# Fitting a nanobody to the loops of a Paenibacillus nuclease

How does a protein grip a surface made mostly of loops and rich in serine and glycine? Small side chains offer little to bury, and any polar group that gives up water needs a new partner. This site poses that problem on the Phage-Barnase-EndoU-ColicinE5/D-RelE like nuclease 3 domain-containing protein from Paenibacillus.

Target sequence, possibly a single domain: MTSDRVIIGRVTEEVLSMLSLSYGEKEIVLWKDRIKYLDKHRADFSSDEAFEKHIKLIPQIIEKPDYVGLHPKGDSIQYIKRIDELMLVAVRISNNKNWAFRSSYPISQETFDTYIASGSVKRVDEDS

Starting nanobody: EVQLVESGGGLVQAGGSLRLSCVASGITINNYLMAWYRQPPGNERDWVATIQGRNTFYADSVKGRFTVSRDNAKNTLYLQMNSLEPEDTATYYCWDVRNNIWGQGTLVTVSS

Predicted complex (target, then binder):
Amino acid sequence: MTSDRVIIGRVTEEVLSMLSLSYGEKEIVLWKDRIKYLDKHRADFSSDEAFEKHIKLIPQIIEKPDYVGLHPKGDSIQYIKRIDELMLVAVRISNNKNWAFRSSYPISQETFDTYIASGSVKRVDEDS
Amino acid sequence: EVQLVESGGGLVQAGGSLRLSCVASGITINNYLMAWYRQPPGNERDWVATIQGRNTFYADSVKGRFTVSRDNAKNTLYLQMNSLEPEDTATYYCWDVRNNIWGQGTLVTVSS
Repeated sequence: MTSDRVIIGRVTEEVLSMLSLSYGEKEIVLWKDRIKYLDKHRADFSSDEAFEKHIKLIPQIIEKPDYVGLHPKGDSIQYIKRIDELMLVAVRISNNKNWAFRSSYPISQETFDTYIASGSVKRVDEDS
Repeated sequence: EVQLVESGGGLVQAGGSLRLSCVASGITINNYLMAWYRQPPGNERDWVATIQGRNTFYADSVKGRFTVSRDNAKNTLYLQMNSLEPEDTATYYCWDVRNNIWGQGTLVTVSS
């Protein structure tokens, strides 16, 4: 059964080029059933207000990330941006016309440092 | 025109070792993310190991037993599998994420 969906952003040619991916641009859809998945991360924030603030900013994280990368499994693009928290948005790579939002949650500085050291994420330059 | 060809699979007893190879043609594999996945009989493909640049990553179930590497001169990705267990029985695939190209797979059967 197909749930309702909302377009929340686009995987741009710039991001695809940064990650050396041979796809055309993709719209990113959030399927309605994924919203419950986000609620699992509510306790990771200092308050319900902080959680709601960060979830509403997911489209802006996709539009203007501080970092982008590939998950080590090769199956997701990771968008990272510092707001109050250091937020990660994961988008599933597929052969579909649209790519799907997978998850979003805050990450620790330690986890982020690991991603940088491993080369799995790259800083996005401002002049792009 | 990009092709990946796996080889080196076979029948091995538990505790044994195998080395799988994935020869790439039509593209160079150096520095780029290349991955091994496996599909156990009747199951979905599971991630096994990844090499990206000089960094390696492993699924918990294979950590310490499997080693992914590459030989840039031969344009070949390797998976060294030691201390094999019956649960490692699967068809093993290499994957080029950039072009979304999979190899045909090589079967590994681990008997008890």

Every structure and outcome here is a computed view of the interface, not a laboratory measurement. Numbering is sequential along each chain and follows no antibody scheme. Residues belong to the binder unless marked as the target's. Each mutant is made from the running best, initially the starting nanobody, and is compared with it.

## Mutant 1

Thr50 in CDR2 rests on target Pro72 and hydrogen-bonds to its backbone, while Asn100 in CDR3 bonds to target Asn95. What follows from alanine in place of Thr50 and valine in place of Asn100?

Prediction: The pair is predicted to impair binding. Ala50 only grazes target Pro72, and Val100 lies against target Tyr23 and Asn95. New contacts, including some elsewhere, apparently fail to repay the lost hydrogen bonds.

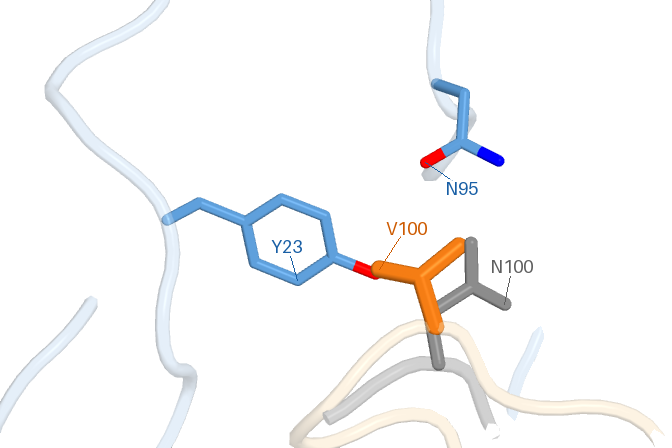
Valine in place of Asn100 near target Tyr23 and Asn95, with the old side chain gray, the new one orange and target residues blue. Throughout, dashed lines are the polar contacts of just the one model drawn; a bond that most other predictions lack is treated as absent in the text.

## Mutant 2

Leu33 in CDR1 touches target Leu70 and Gly74, and Asn100 bonds to target Asn95. What about phenylalanine in place of Leu33 with valine in place of Asn100?

Prediction: Predicted affinity is far lower. No reliable pose emerges, so contacts cannot explain why.

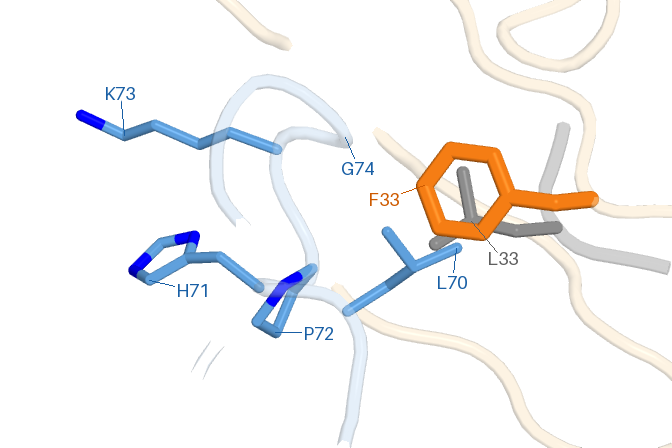
Phenylalanine in place of Leu33, beside target Leu70 through Gly74.

## Mutant 3

Thr50 holds target Pro72, and Val97 in CDR3 meets target Gly74. How do phenylalanine in place of Thr50 and tyrosine in place of Val97 fare?

Prediction: The predicted loss is large, and the binder's placement is uncertain. The rings may crowd the target loop.

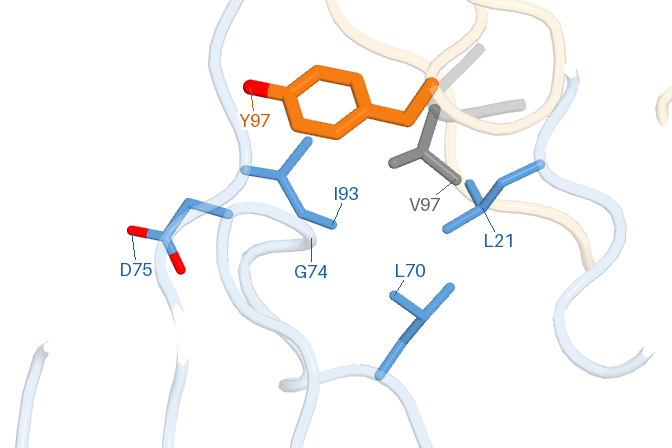
Tyrosine in place of Val97, near target Leu21, Leu70 and Gly74.

## Mutant 4

Thr56 in CDR2 has no lasting contact with the target. Does alanine in place of Thr56 matter?

Prediction: It is predicted to impair binding severely, leaving no dependable pose. Threonine may help shape the loop that presents Asn55 and Phe57.

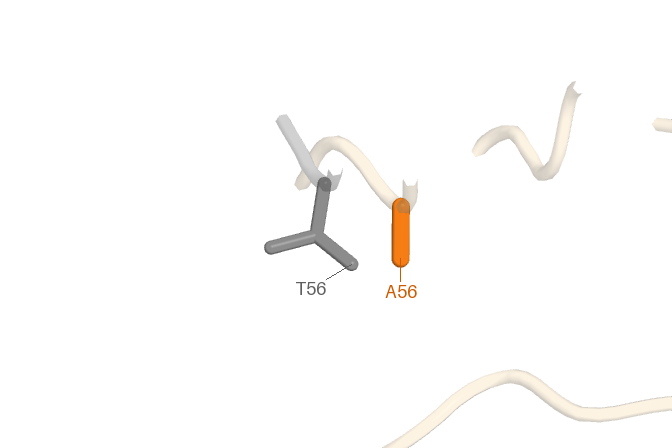
Alanine in place of Thr56, with no target residue close enough to draw.

## Mutant 5

Leu33 sits against target Leu70 and Gly74. What does arginine in place of Leu33 do?

Prediction: Predicted affinity is lower. Arg33 touches target Leu70 and bonds to its backbone, but Tyr32 leaves target Ser20 and Val97 leaves target Gly74. The longer, charged side chain may unsettle its neighbors.

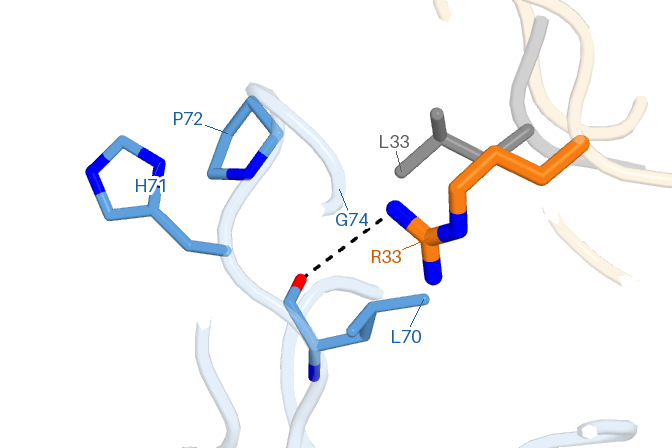
Arginine in place of Leu33, near target Leu70, Pro72 and Gly74.

## Mutant 6

Leu33 touches target Leu70 and Gly74; Arg98 in CDR3 touches target Ser20 and pairs backbone to backbone with target Ser22. What happens with arginine in place of Leu33 and asparagine in place of Arg98?

Prediction: A predicted gain makes this the running best. Arg33 bonds to the backbone of target Leu19 while touching target Leu70, and Asn98 keeps its predecessor's contacts. Only Asn98 separates this design from mutant 5, so a smaller, neutral residue there may let Arg33 settle more favorably.

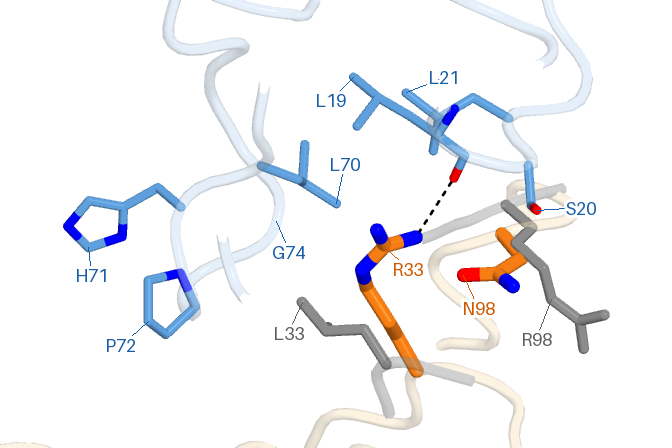
Asparagine in place of Arg98 and arginine in place of Leu33, near target Leu19, Ser20 and Leu70.

## Mutant 7

Phe57 in CDR2 lies on target Pro72 and Ser118, and Asn99 in CDR3 bonds to target Ser22. What comes of tryptophan in place of Phe57 and isoleucine in place of Asn99?

Prediction: Predicted affinity falls sharply, with no trustworthy pose. Either the added bulk or the missing polar group could be responsible.

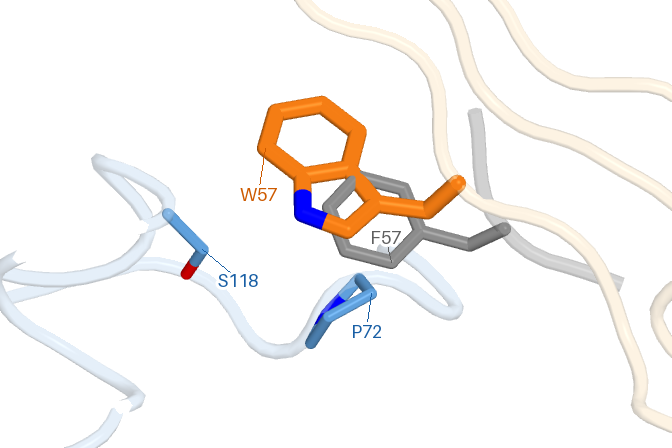
Tryptophan in place of Phe57, near target Pro72 and Ser118.

## Mutant 8

Phe57 contacts target Pro72 and Ser118; Asn98 contacts target Ser20 and Ser22. How about tyrosine in place of Phe57 and arginine in place of Asn98?

Prediction: This is a large predicted loss, without a settled pose. Restoring Arg98 alone would recreate mutant 5, which had one, so the tyrosine hydroxyl probably adds a penalty.

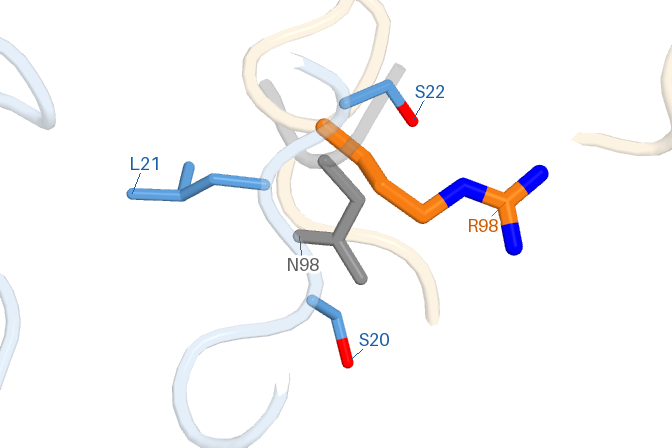
Arginine in place of Asn98, beside target Ser20, Leu21 and Ser22.

## Mutant 9

Arg33 spans target Leu19 and Leu70, and Asn98 meets target Ser20 and Ser22. What results from phenylalanine in place of Arg33 and arginine in place of Asn98?

Prediction: Together they are predicted to impair binding. Phe33 covers target Leu70, Pro72 and Gly74, and Arg98 retains both serines. The ring cannot bond to target Leu19 as arginine does, which may outweigh its extra packing.

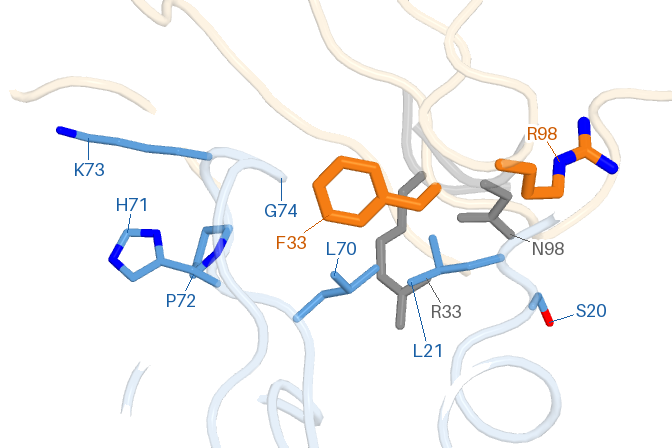
Arginine in place of Asn98 and phenylalanine in place of Arg33, near target Ser20, Leu70 and Pro72.

## Mutant 10

Ile29 in CDR1 has no lasting contact with the target. Does tyrosine in place of Ile29 matter?

Prediction: Predicted affinity is higher, and Tyr29 joins the running best. It makes no steady contact either, but Gln52 gains a hydrogen bond to the backbone of target Gly119. The effect is probably indirect, through loop shape.

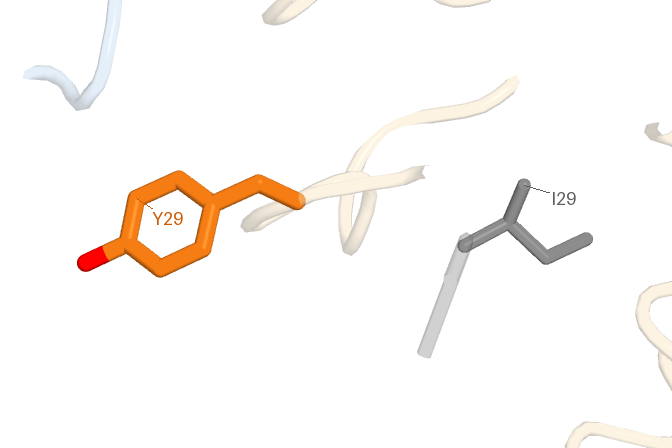
Tyrosine in place of Ile29, with the old binder laid onto the new pose and no target residue close enough to draw.

## Mutant 11

Asn98 now rests on target Ser20, bonds to that residue's backbone and uses its own backbone to hold target Ser22. What does arginine in place of Asn98 do alone?

Prediction: The substitution is predicted to impair binding greatly. Arg98 keeps most local contacts, yet Arg33 loses its bond to target Leu19 and Gln52 its bond to target Gly119. Crowding or repulsion between the arginines would fit both this result and mutant 5.

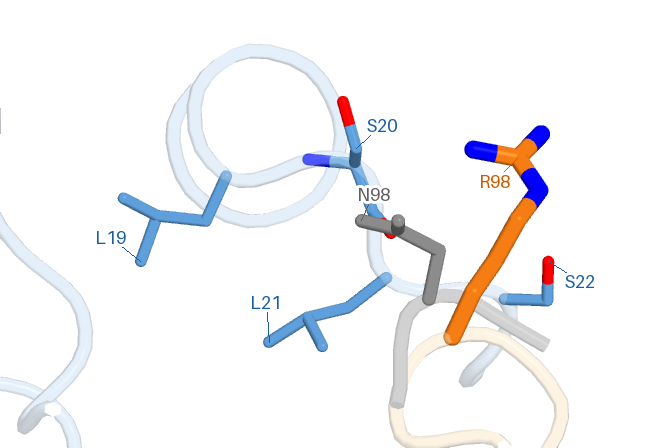
Arginine in place of Asn98, beside target Leu19 through Ser22.

## Mutant 12

Arg33 engages target Leu19 and Leu70, and Asn98 engages target Ser20 and Ser22. What follows from tyrosine in place of Arg33 and arginine in place of Asn98?

Prediction: Predicted affinity is much lower. Tyr33 finds no stable partner, and Arg98 holds target Ser20 but not Ser22. Losing bonds to the target backbone is a likely cause.

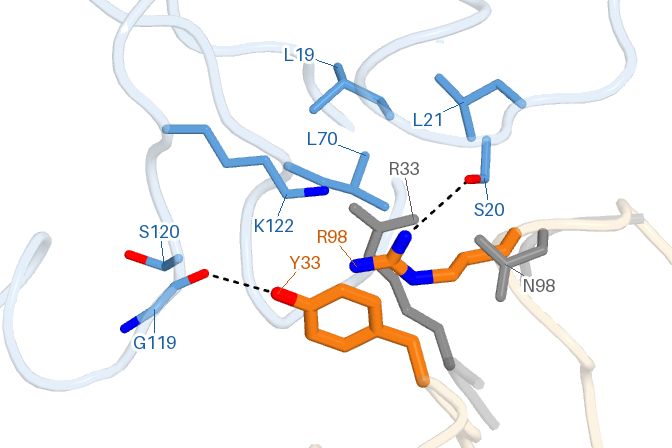
Arginine in place of Asn98 and tyrosine in place of Arg33, near target Leu19, Ser20 and Leu70.

## Mutant 13

Asn55 in CDR2 touches target Ser118 and bonds to its backbone, while Phe57 covers target Pro72 and Ser118. How do aspartate in place of Asn55 and valine in place of Phe57 fare?

Prediction: A large predicted loss follows, with no reliable placement. Aspartate lacks asparagine's hydrogen-bond donor and valine lacks the ring's reach; either might matter.

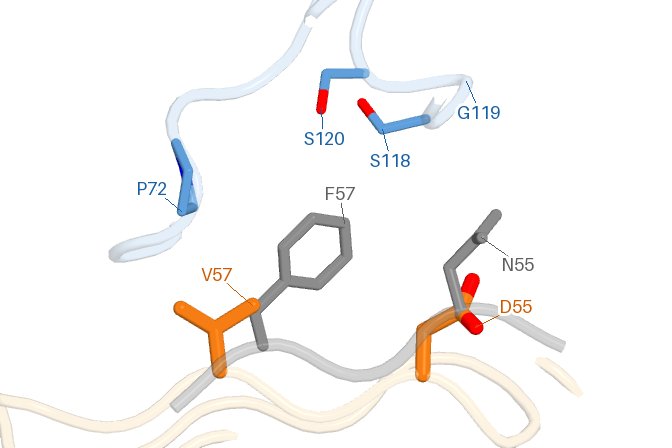
Valine in place of Phe57 and aspartate in place of Asn55, near target Pro72 and Ser118.

## Mutant 14

Asn55 bonds to target Ser118, and Trp95 in CDR3 lies over target Gly74. What about histidine in place of Asn55 with tyrosine in place of Trp95?

Prediction: The pair is predicted to impair binding strongly. His55 touches target Ser118 without the hydrogen bond, and Tyr95 merely brushes target Tyr23. Both the lost bond and the lost cover over glycine may contribute.

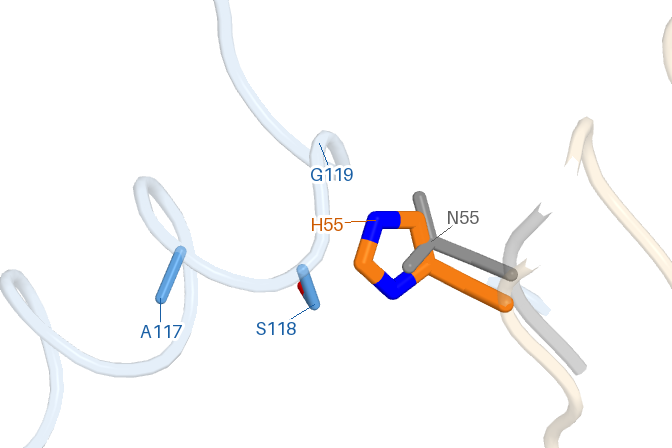
Histidine in place of Asn55, beside target Ala117, Ser118 and Gly119.

## Mutant 15

Arg33 and Asn55 bond to the target backbone at Leu19 and Ser118, respectively. What happens with glutamate in place of Arg33 and serine in place of Asn55?

Prediction: Predicted affinity drops steeply, and the pose is unresolved. Glutamate cannot donate to a backbone carbonyl, and serine may be too short to reach one.

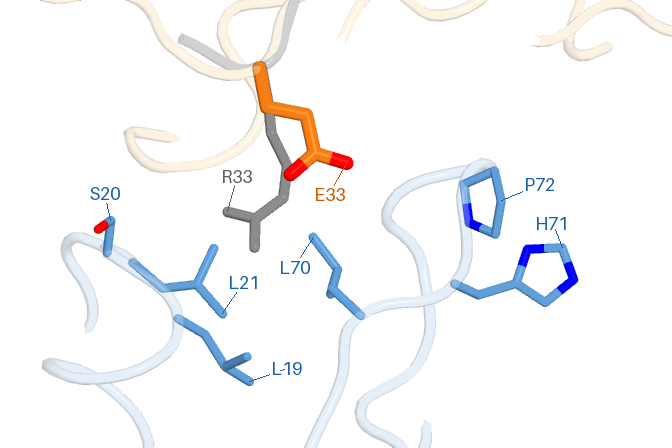
Glutamate in place of Arg33, with the mutant laid onto the earlier pose, near target Leu19 and Leu70.

## Mutant 16

Asn30 in CDR1 bonds to target Ser20, and Asn55 to target Ser118. What comes of tyrosine in place of Asn30 and glycine in place of Asn55?

Prediction: The result is a large predicted loss. Neither new residue keeps hold of the target and the binder shifts, suggesting that one or both asparagines help position it.

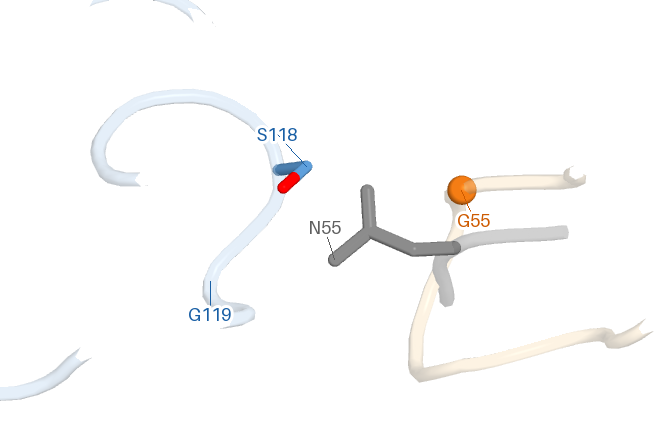
Glycine in place of Asn55, near target Ser118 and Gly119.

## Mutant 17

Arg33 spans target Leu19 and Leu70; Phe57 spans target Pro72 and Ser118. What results from glycine in place of Arg33 and tryptophan in place of Phe57?

Prediction: Predicted affinity is far lower. Trp57 keeps the same partners, but Gly33 has no steady contact and Gln52 releases target Gly119. Removing arginine seems the likelier cause, though tryptophan is never tested alone.

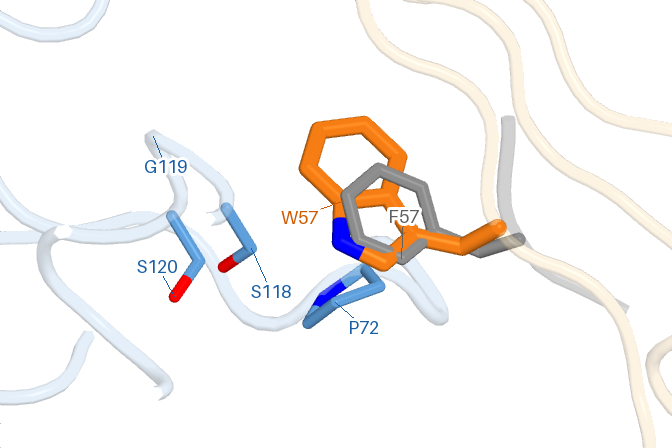
Tryptophan in place of Phe57, near target Pro72 and Ser118 through Ser120.

## Mutant 18

Gly53 in CDR2 has no steady partner, and Val97 now only skims target Leu21, Leu70 and Gly74. How do histidine in place of Gly53 and isoleucine in place of Val97 fare?

Prediction: They are predicted to improve binding, and both are kept. Ile97 settles on target Gly74, while His53 makes no lasting contact. Tyr32 and Thr50 regain packing on target Ser20 and Pro72, respectively, and Asn100 bonds to target Tyr23. Asn98 loses its packing on target Ser20, and Asn99 its bond to target Ser22. Isoleucine may fill space better, but histidine could also act through loop shape.

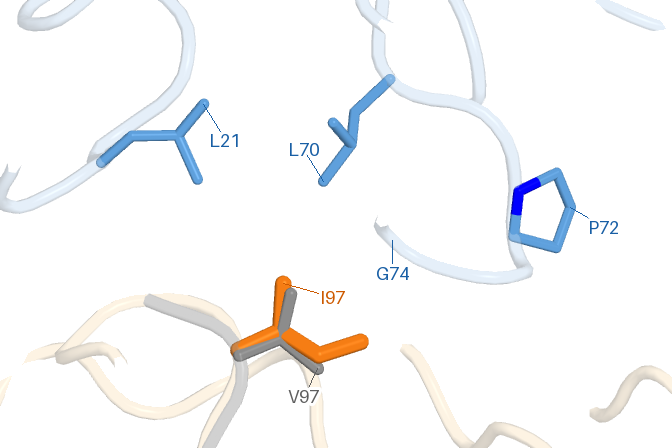
Isoleucine in place of Val97, near target Leu21, Leu70, Pro72 and Gly74.

## What this target wants

Mutant 18 is the overall best, carrying Tyr29, Arg33, His53, Ile97 and Asn98. Its predicted affinity is far higher than the starting nanobody's, and its interface is modelled with confidence.

Final sequence: EVQLVESGGGLVQAGGSLRLSCVASGITYNNYRMAWYRQPPGNERDWVATIQHRNTFYADSVKGRFTVSRDNAKNTLYLQMNSLEPEDTATYYCWDINNNIWGQGTLVTVSS

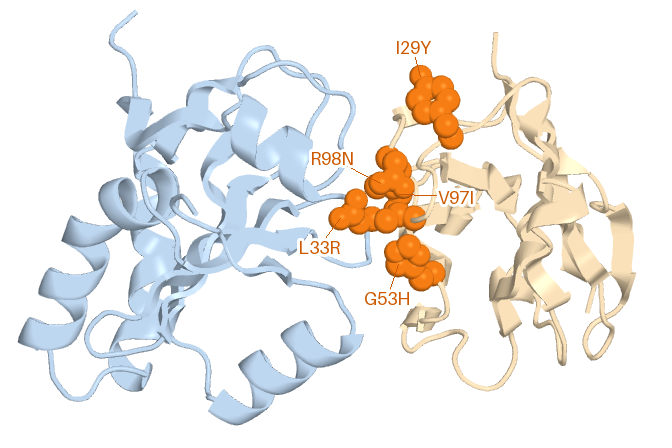
The final complex, with the target pale blue, the binder pale orange and side chains that differ from the start as orange spheres.

The predictions favor polar side chains that reach exposed target backbone: Arg33 to target Leu19, Asn98 to target Ser20, Thr50 to target Pro72, Tyr37 to target Lys73, Asn55 to target Ser118 and Gln52 to target Gly119. The clearest preference is for compact, neutral asparagine at binder position 98 alongside Arg33.

They also favor closely fitted nonpolar packing, with Phe57 on target Pro72 and Ser118, Trp47 on target Lys73, and Trp95 and Ile97 over target Gly74. Tyr29 and Thr56 are preferred despite making no steady contact, perhaps because they support the loops.

The predictions disfavor arginine at binder position 98 and alanine at 56. They also count against removing Arg33, replacing Asn55 or Phe57, and putting aromatic rings at 50 and 97, although those warnings rest on paired substitutions.